Substitutions in a minibinder against a Bacillaceae HNH protein

The target is an HNH endonuclease signature motif containing protein from Bacillaceae.

Target sequence: MKFYQLKRKKKKHKISEVERDRCKSYFYYGCAYCGLSEIDHFKVNNQKLHLDHVDPSGANDLSNNVPACKSCNSSKGTNSLYSWYLNKSFYRLERYDLLLKWLNEDYKIALE

Starting binder sequence: QELTPSEINSLEAYADYQYYRARGDDETADRIAKVNPEIFKDFTLEKLRLLRALYEAKKAEVEADTSLLPAIKARQVAVVELSISILDAVINQ

Modelled complex:
């Protein structure tokens, strides 16, 4: 008897294309950290902005994902948002406040 | 006249620096100056007014964008308005 212990597939949380678009639109279609537009990011990096985890060990959903340019994602690495972002030349209170609003509450606006 | 992306970043940092300095937040102002050493070289009030005009244009663009969810639009407008208020505080003392 060989087929009754089916291994449960890991549930993969999937951010839908609609949710992804709403997330990007919330951040002006730019990097949530530095403000680099997706259009300009594509000109330099030949790729669109990706949604990246803010806390690398955190949730796999919109509550922990923001659009980030390649440079910011690499620079931040596994560092905490506050310790990393505060000392960046592109830090702005308005962007940081928007990030916190998204992570704590506003991601719910984008849910389908 | 157009501001370059580098000029925009420098002017934004300068405006933030002046804003925090005027409000007695010397720690934040000093941090901004440390990571943005160029902000003291090429500032003018005319350039700050150009940046303000750029923000007003951005606000109008967001307000006119019918594709944005109303809650997202409201948040985007609020952010741009805060940026304008910071500039106004710096431009007008």
């Amino acid at each position: 008897m060989k087929f009754y212990q089916l291994k449960r597939k890991k549930k993969k949380h999937k951010i839908s294309e609609v949710e992804r678009d709403r997330c990007k639109s919330y951040f002006y279609y730019g990097c949530a950290y530095c403000g680099l537009s997706e259009i300009d990011h594509f000109k330099v990096n030949n790729q669109k902005l990706h949604l990246d985890h803010v806390d690398p060990s955190g949730a796999n959903d919109l509550s922990n994902n923001v659009p980030a340019c390649k440079s910011c994602n690499s620079s931040k690495g596994t560092n905490s948002l506050y310790s990393w972002y505060l000392n960046k030349s592109f830090y702005r209170l308005e962007r940081y406040d928007l990030l916190l609003k998204w992570l704590n509450e506003d991601y719910k606006i984008a849910l389908e | 006249q157009e501001l370059t992306p580098s000029e925009i970043n420098s002017l934004e940092a300068y405006a933030d620096y002046q804003y925090y300095r005027a409000r007695g937040d010397d720690e934040t102002a000093d941090r901004i100056a440390k990571v943005n050493p160029e902000i003291f070289k090429d500032f003018t009030l005319e350039k700050l007014r150009l940046l303000r005009a750029l923000y007003e244009a951005k606000k109008a663009e967001v307000e006119a964008d019918t594709s944005l969810l109303p809650a997202i639009k409201a948040r985007q407008v609020a952010v741009v308005e805060l940026s304008i208020s910071i500039l106004d505080a710096v431009i007008n003392q």

All structures and outcomes described here are computed predictions, plausible but unverified by measurement.

1. D16W+N36L is made in the starting design, the first reference. Binder D16 forms a salt bridge with target R92 near target E94, and binder N36 rests on target S89. With these substitutions, predicted affinity falls sharply. The variant cannot be placed reliably on the target, so its contacts are unknown, and the two effects cannot be separated.

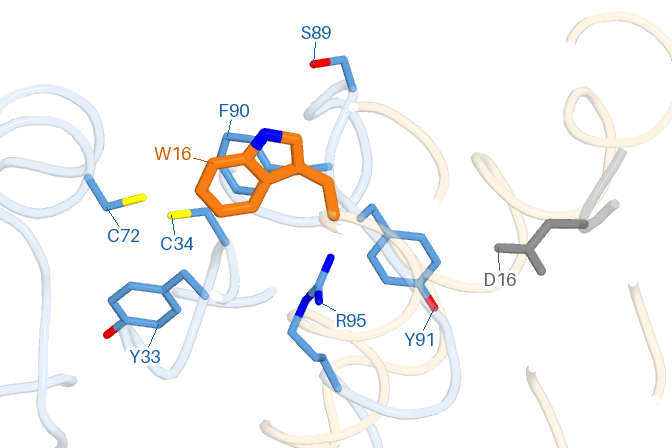
D16W, with the variant laid onto the reference pose near target S89, F90 and Y91, showing the old side chain in gray, the new in orange and target residues in blue. Only one of the repeated predictions is pictured each time, with dashes for its possible hydrogen bonds; the discussion ignores those that don't recur across predictions.

2. R31G+S83E changes binder R31, which lies against target L86, and binder S83, which hydrogen-bonds to target E94. The variant is predicted to be a worse binder than the reference. G31 makes no lasting contact, and E83 sets a negative charge against E94. Lost packing, repulsion or glycine loosening helix 2 could each contribute.

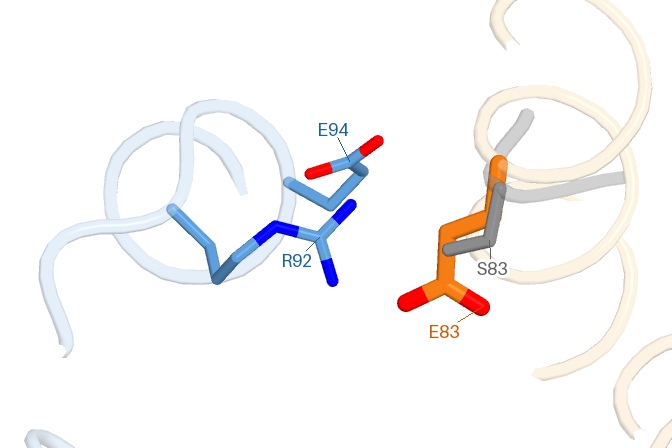
S83E with target R92 and E94.

3. D16E+R75E lengthens the acid that pairs with target R92 and reverses a charge on helix 4. There, binder R75 contacts target Y26, L98 and K101 and forms a salt bridge with target D106. In the model, the pair appears to impair binding severely. E16 exchanges its salt bridge for a hydrogen bond to the target L93 backbone, while E75 pairs with K101 but faces the like charge of D106. Either change may be costly.

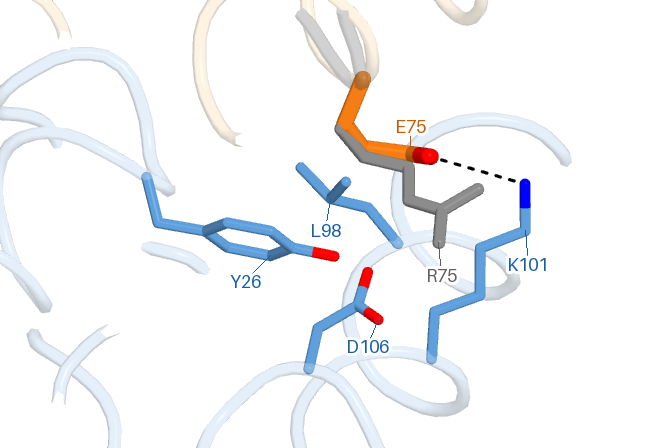
R75E with target Y26, L98, K101 and D106.

4. L68H alters a binder loop residue that only grazes target S25. It is likely a large setback for predicted binding. H68 hydrogen-bonds to S25 and contacts target Y29, and binder D16 gains a bond to the target L93 backbone. These added contacts do not explain the loss.

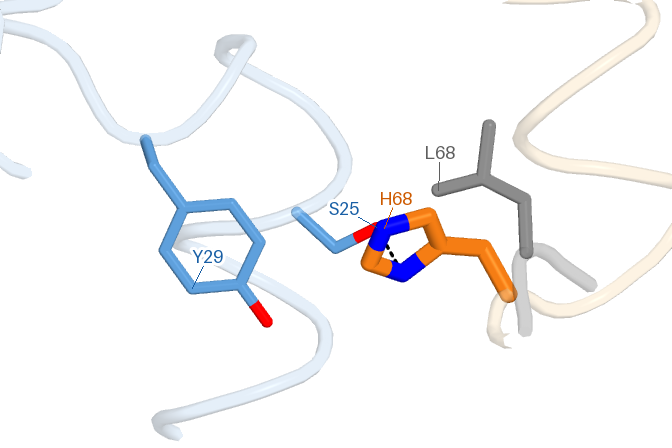
L68H with target S25 and Y29.

5. E12L replaces a helix 1 glutamate that lies against target R92 and forms a salt bridge with it. The predicted binding verdict is favorable, and this variant becomes the reference. L12 still rests on R92, and the binder N9 backbone now hydrogen-bonds to that arginine, while binder D16 and Y55 lose their polar links to it. D16 instead contacts target L93 and bonds to its backbone, no longer close to target E94. Leucine may suit the arginine's hydrocarbon stem, and the rearrangement may ease repulsion between acids.

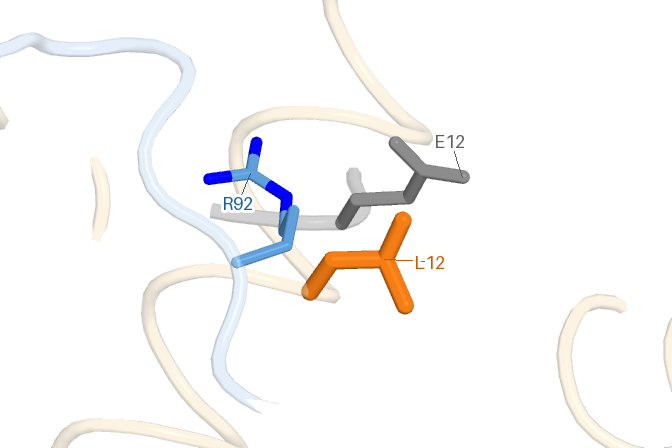
E12L with target R92.

6. R75E, now alone, replaces the binder arginine that touches target Y26, L98 and K101 and pairs with target D106. Modeling suggests that the binder loses much of its affinity. E75 again pairs with K101 and sits near D106, but it misses L98, and binder K58 loses a salt bridge to target E94. The site probably suits a long, positive side chain, despite the nearby lysine.

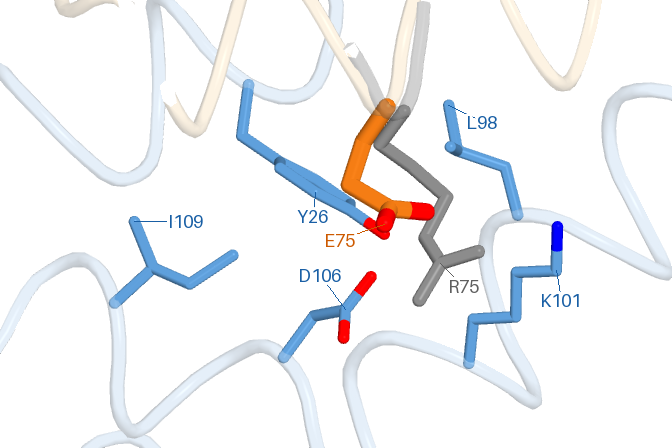
R75E with target Y26, L98, K101, D106 and I109.

7. N9H+L69Q changes binder N9, whose backbone bonds to target R92, and binder L69, a loop residue against target R22. With this pair, predicted affinity drops steeply. The binder shifts position, leaving Q69 on target V44 and H9 just brushing target L86, Y91 and L93. Binder D16 regains its salt bridge to R92, but binder K58 and Q76 lose polar contacts. Either substitution could drive the displacement.

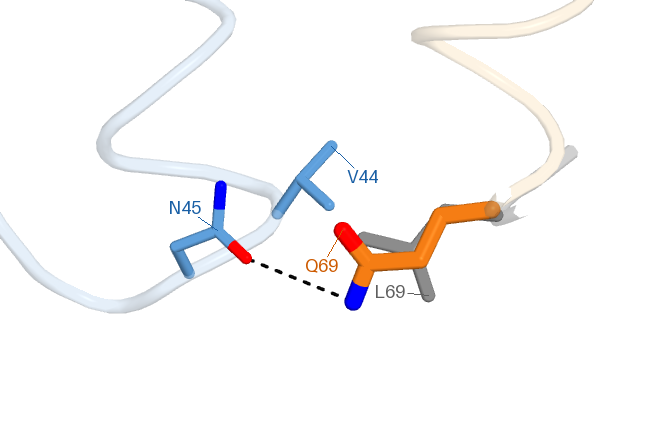
L69Q with target V44 and N45, the reference binder laid onto the new pose.

8. V35A shrinks a helix 2 residue that touches target N87 and S89. The variant is predicted to bind about as well as the reference, which stays. A35 keeps only the S89 contact, suggesting that touching N87 adds little.

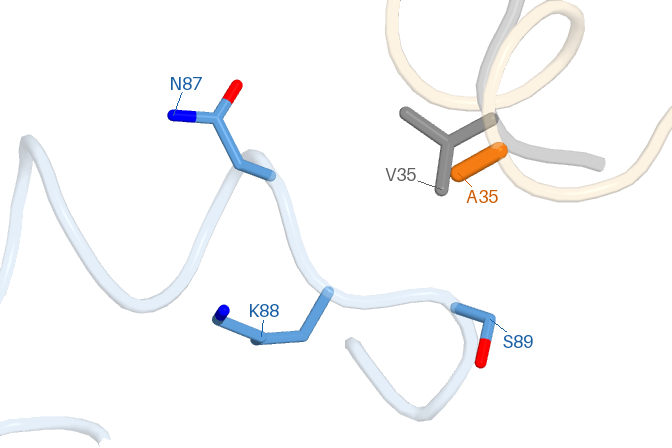
V35A with target N87, K88 and S89.

9. V35T puts a polar residue of similar shape against the same target N87 and S89. It appears to impair binding in the model. T35 touches only N87. Binder N36 gains a bond to the S89 backbone, but binder N9, D16 and K58 lose contacts with target R92, L93 and E94, respectively. Since alanine is tolerated, the hydroxyl is a likelier problem than size.

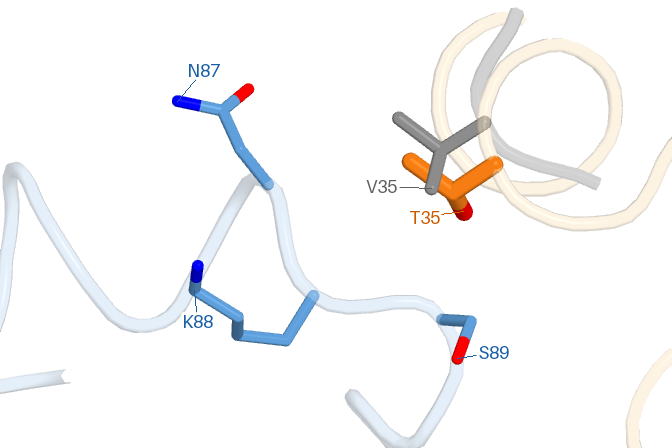
V35T with target N87, K88 and S89.

10. R75Q removes the binder charge that pairs with target D106, beside target Y26, L98 and K101. It is likely a setback for predicted affinity. Q75 touches only Y26, and binder K58 and Q76 lose polar links to target E94 and the Y26 backbone. The loss is milder than with glutamate, consistent with D106 favoring a positive partner and repelling a negative one.

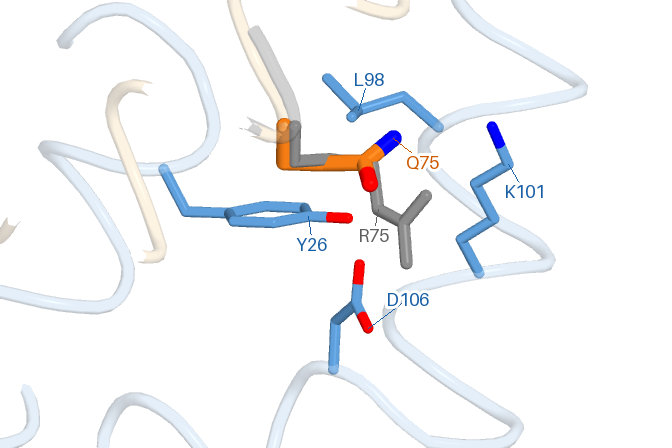
R75Q with target Y26, L98, K101 and D106.

11. L12V+Q76E shortens the binder leucine on target R92 and adds a charge at binder Q76, which lies on target Y28 and bonds to the backbone of target S25 and Y26. The predicted verdict is strongly unfavorable. No dependable binding arrangement emerges. Valine has less reach, and glutamate lacks glutamine's side-chain hydrogen-bond donor, but neither is tested alone.

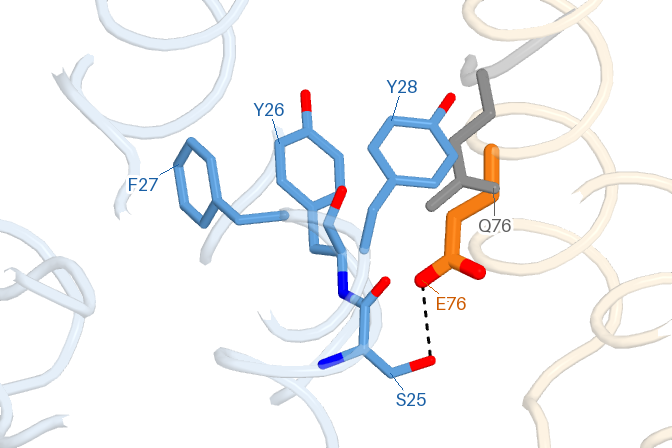
Q76E with target S25, Y26, F27 and Y28.

12. D16W, this time alone, replaces the binder aspartate that touches target L93 and bonds to its backbone. Modeling suggests a large loss of affinity. As in variant 1, the binder's placement is uncertain. Tryptophan may be too bulky here, and it cannot accept a hydrogen bond as aspartate does.

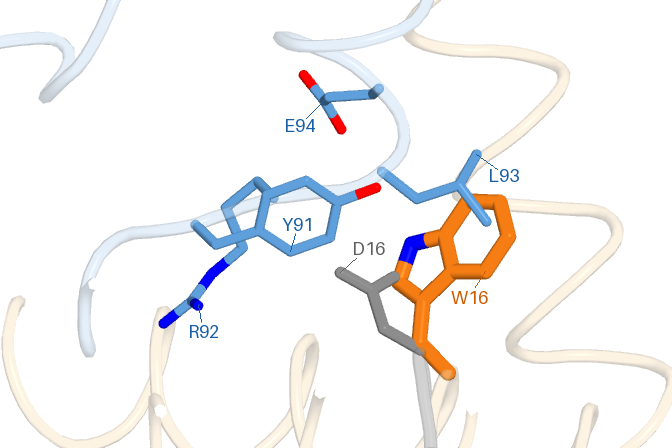
D16W with target Y91, R92, L93 and E94, the variant laid onto the reference pose.

13. Y55S+A71E changes binder Y55, which lies against target E94 and hydrogen-bonds to it, and binder A71, which touches target I109. With both, computed affinity falls a long way. S55 loses touch with the target, and E71 sets a charge against nonpolar I109. Binder D16, Y19 and Y20 also lose contacts at target L93 and Y91. Both substitutions are plausible causes.

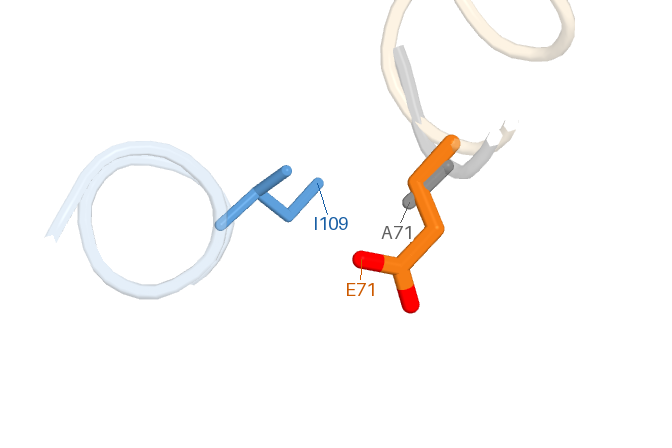
A71E with target I109.

14. L12Q+R75A replaces the binder leucine on target R92 and the binder arginine paired with target D106. The variant is expected to bind less well than the reference. Q12 stays on R92 and hydrogen-bonds to it, while A75 touches only target Y26. Binder K58 and Q76 lose the same links as with R75Q. Losing arginine could account for the result, so the effect of Q12 remains unclear.

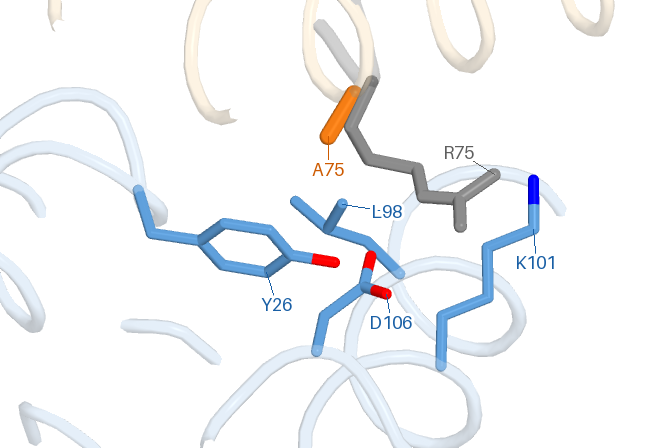
R75A with target Y26, L98, K101 and D106.

15. S83Q lengthens the binder serine that hydrogen-bonds to target E94. It appears to have no real effect on predicted binding, and the reference is kept. Q83 only skims E94, so the serine's bond seems dispensable.

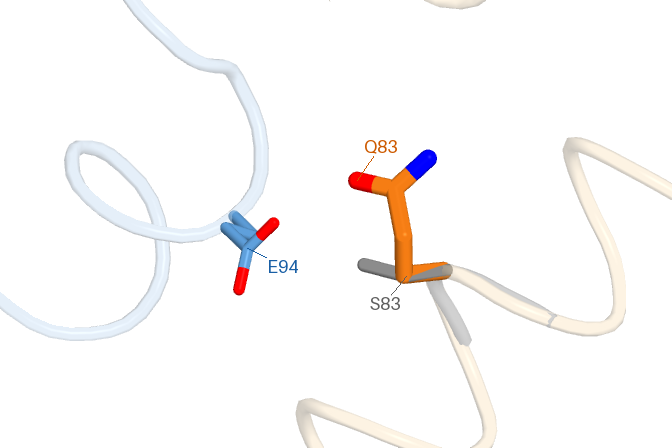
S83Q with target E94.

16. N36Q+I86R changes binder N36, in a loop against target S89, and binder I86, on helix 4 against target L93. The pair is likely an improvement in predicted affinity and becomes the reference. Q36 keeps the S89 contact and hydrogen-bonds to target R92 and the target Y91 backbone. R86 stays on L93 and adds a salt bridge to target D97. Binder D16 pairs with R92 again, although binder Y20, R75 and S83 each give up a contact. Both longer side chains seem to reach new partners while keeping their old ones, but neither can be credited alone.

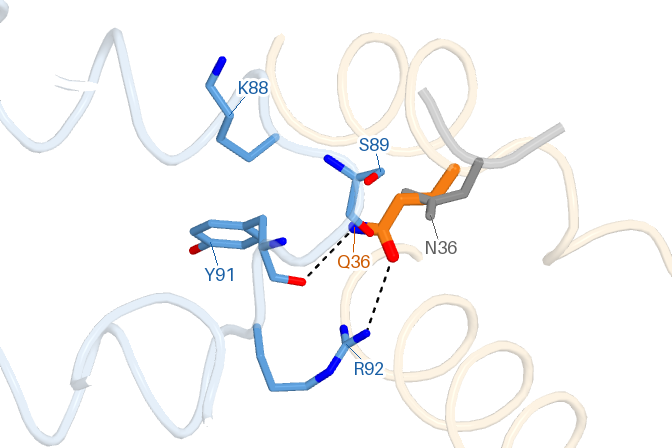
N36Q with target K88, S89, Y91 and R92.

17. R31K+A57Q changes binder R31, against target L86, and binder A57, which has no consistent target contact. The predicted verdict is neutral, and the reference stands. K31 still lies on L86 and Q57 remains uninvolved, suggesting that lysine's stem can stand in for arginine's.

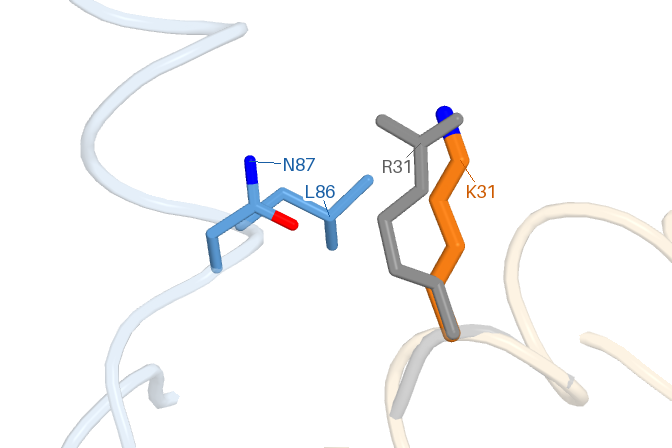
R31K with target L86 and N87.

The best design overall is variant 16, carrying E12L+N36Q+I86R. It is predicted to bind far better than the starting design, with a confidently modeled interface.

Final binder sequence: QELTPSEINSLLAYADYQYYRARGDDETADRIAKVQPEIFKDFTLEKLRLLRALYEAKKAEVEADTSLLPAIKARQVAVVELSISRLDAVINQ

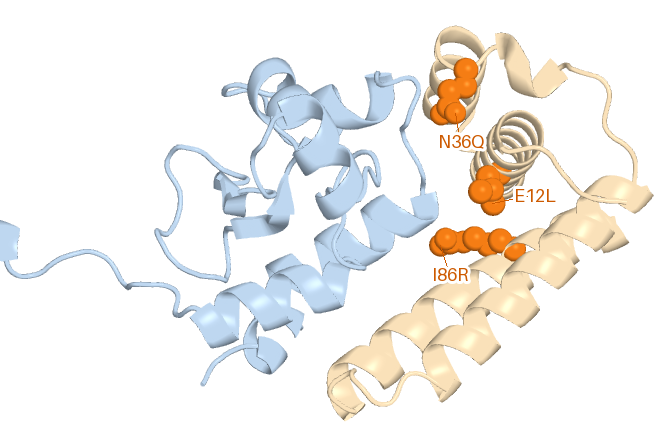
The final complex, with the target in pale blue, the binder in pale orange and side chains that differ from the start as orange spheres.

The predictions favor a binder that covers two regions of this target. Around target S89 to D97, they prefer leucine to glutamate at binder position 12, against target R92, and retain aspartate at 16 for R92 and the L93 backbone. Binder Q36 and R86, favored as a pair, reach target Y91, R92 and D97, while binder Y55 and K58 engage target E94.

In the second region, the predictions favor arginine at binder position 75, lying across target Y26 and paired with target D106. Nearby, binder Q76 bonds to the backbone of target S25 and Y26, and nonpolar binder L69, A71 and I72 cover target R22, Y26 and I109. Substitutions at 55, 69, 71 and 76 fare poorly, though only in pairs, so their individual importance is less certain.

The model tolerates alanine at binder position 35, glutamine at 83, and lysine at 31 together with glutamine at 57. It disfavors tryptophan at 16, threonine at 35, histidine at 68 and the loss of arginine at 75, above all to an acid.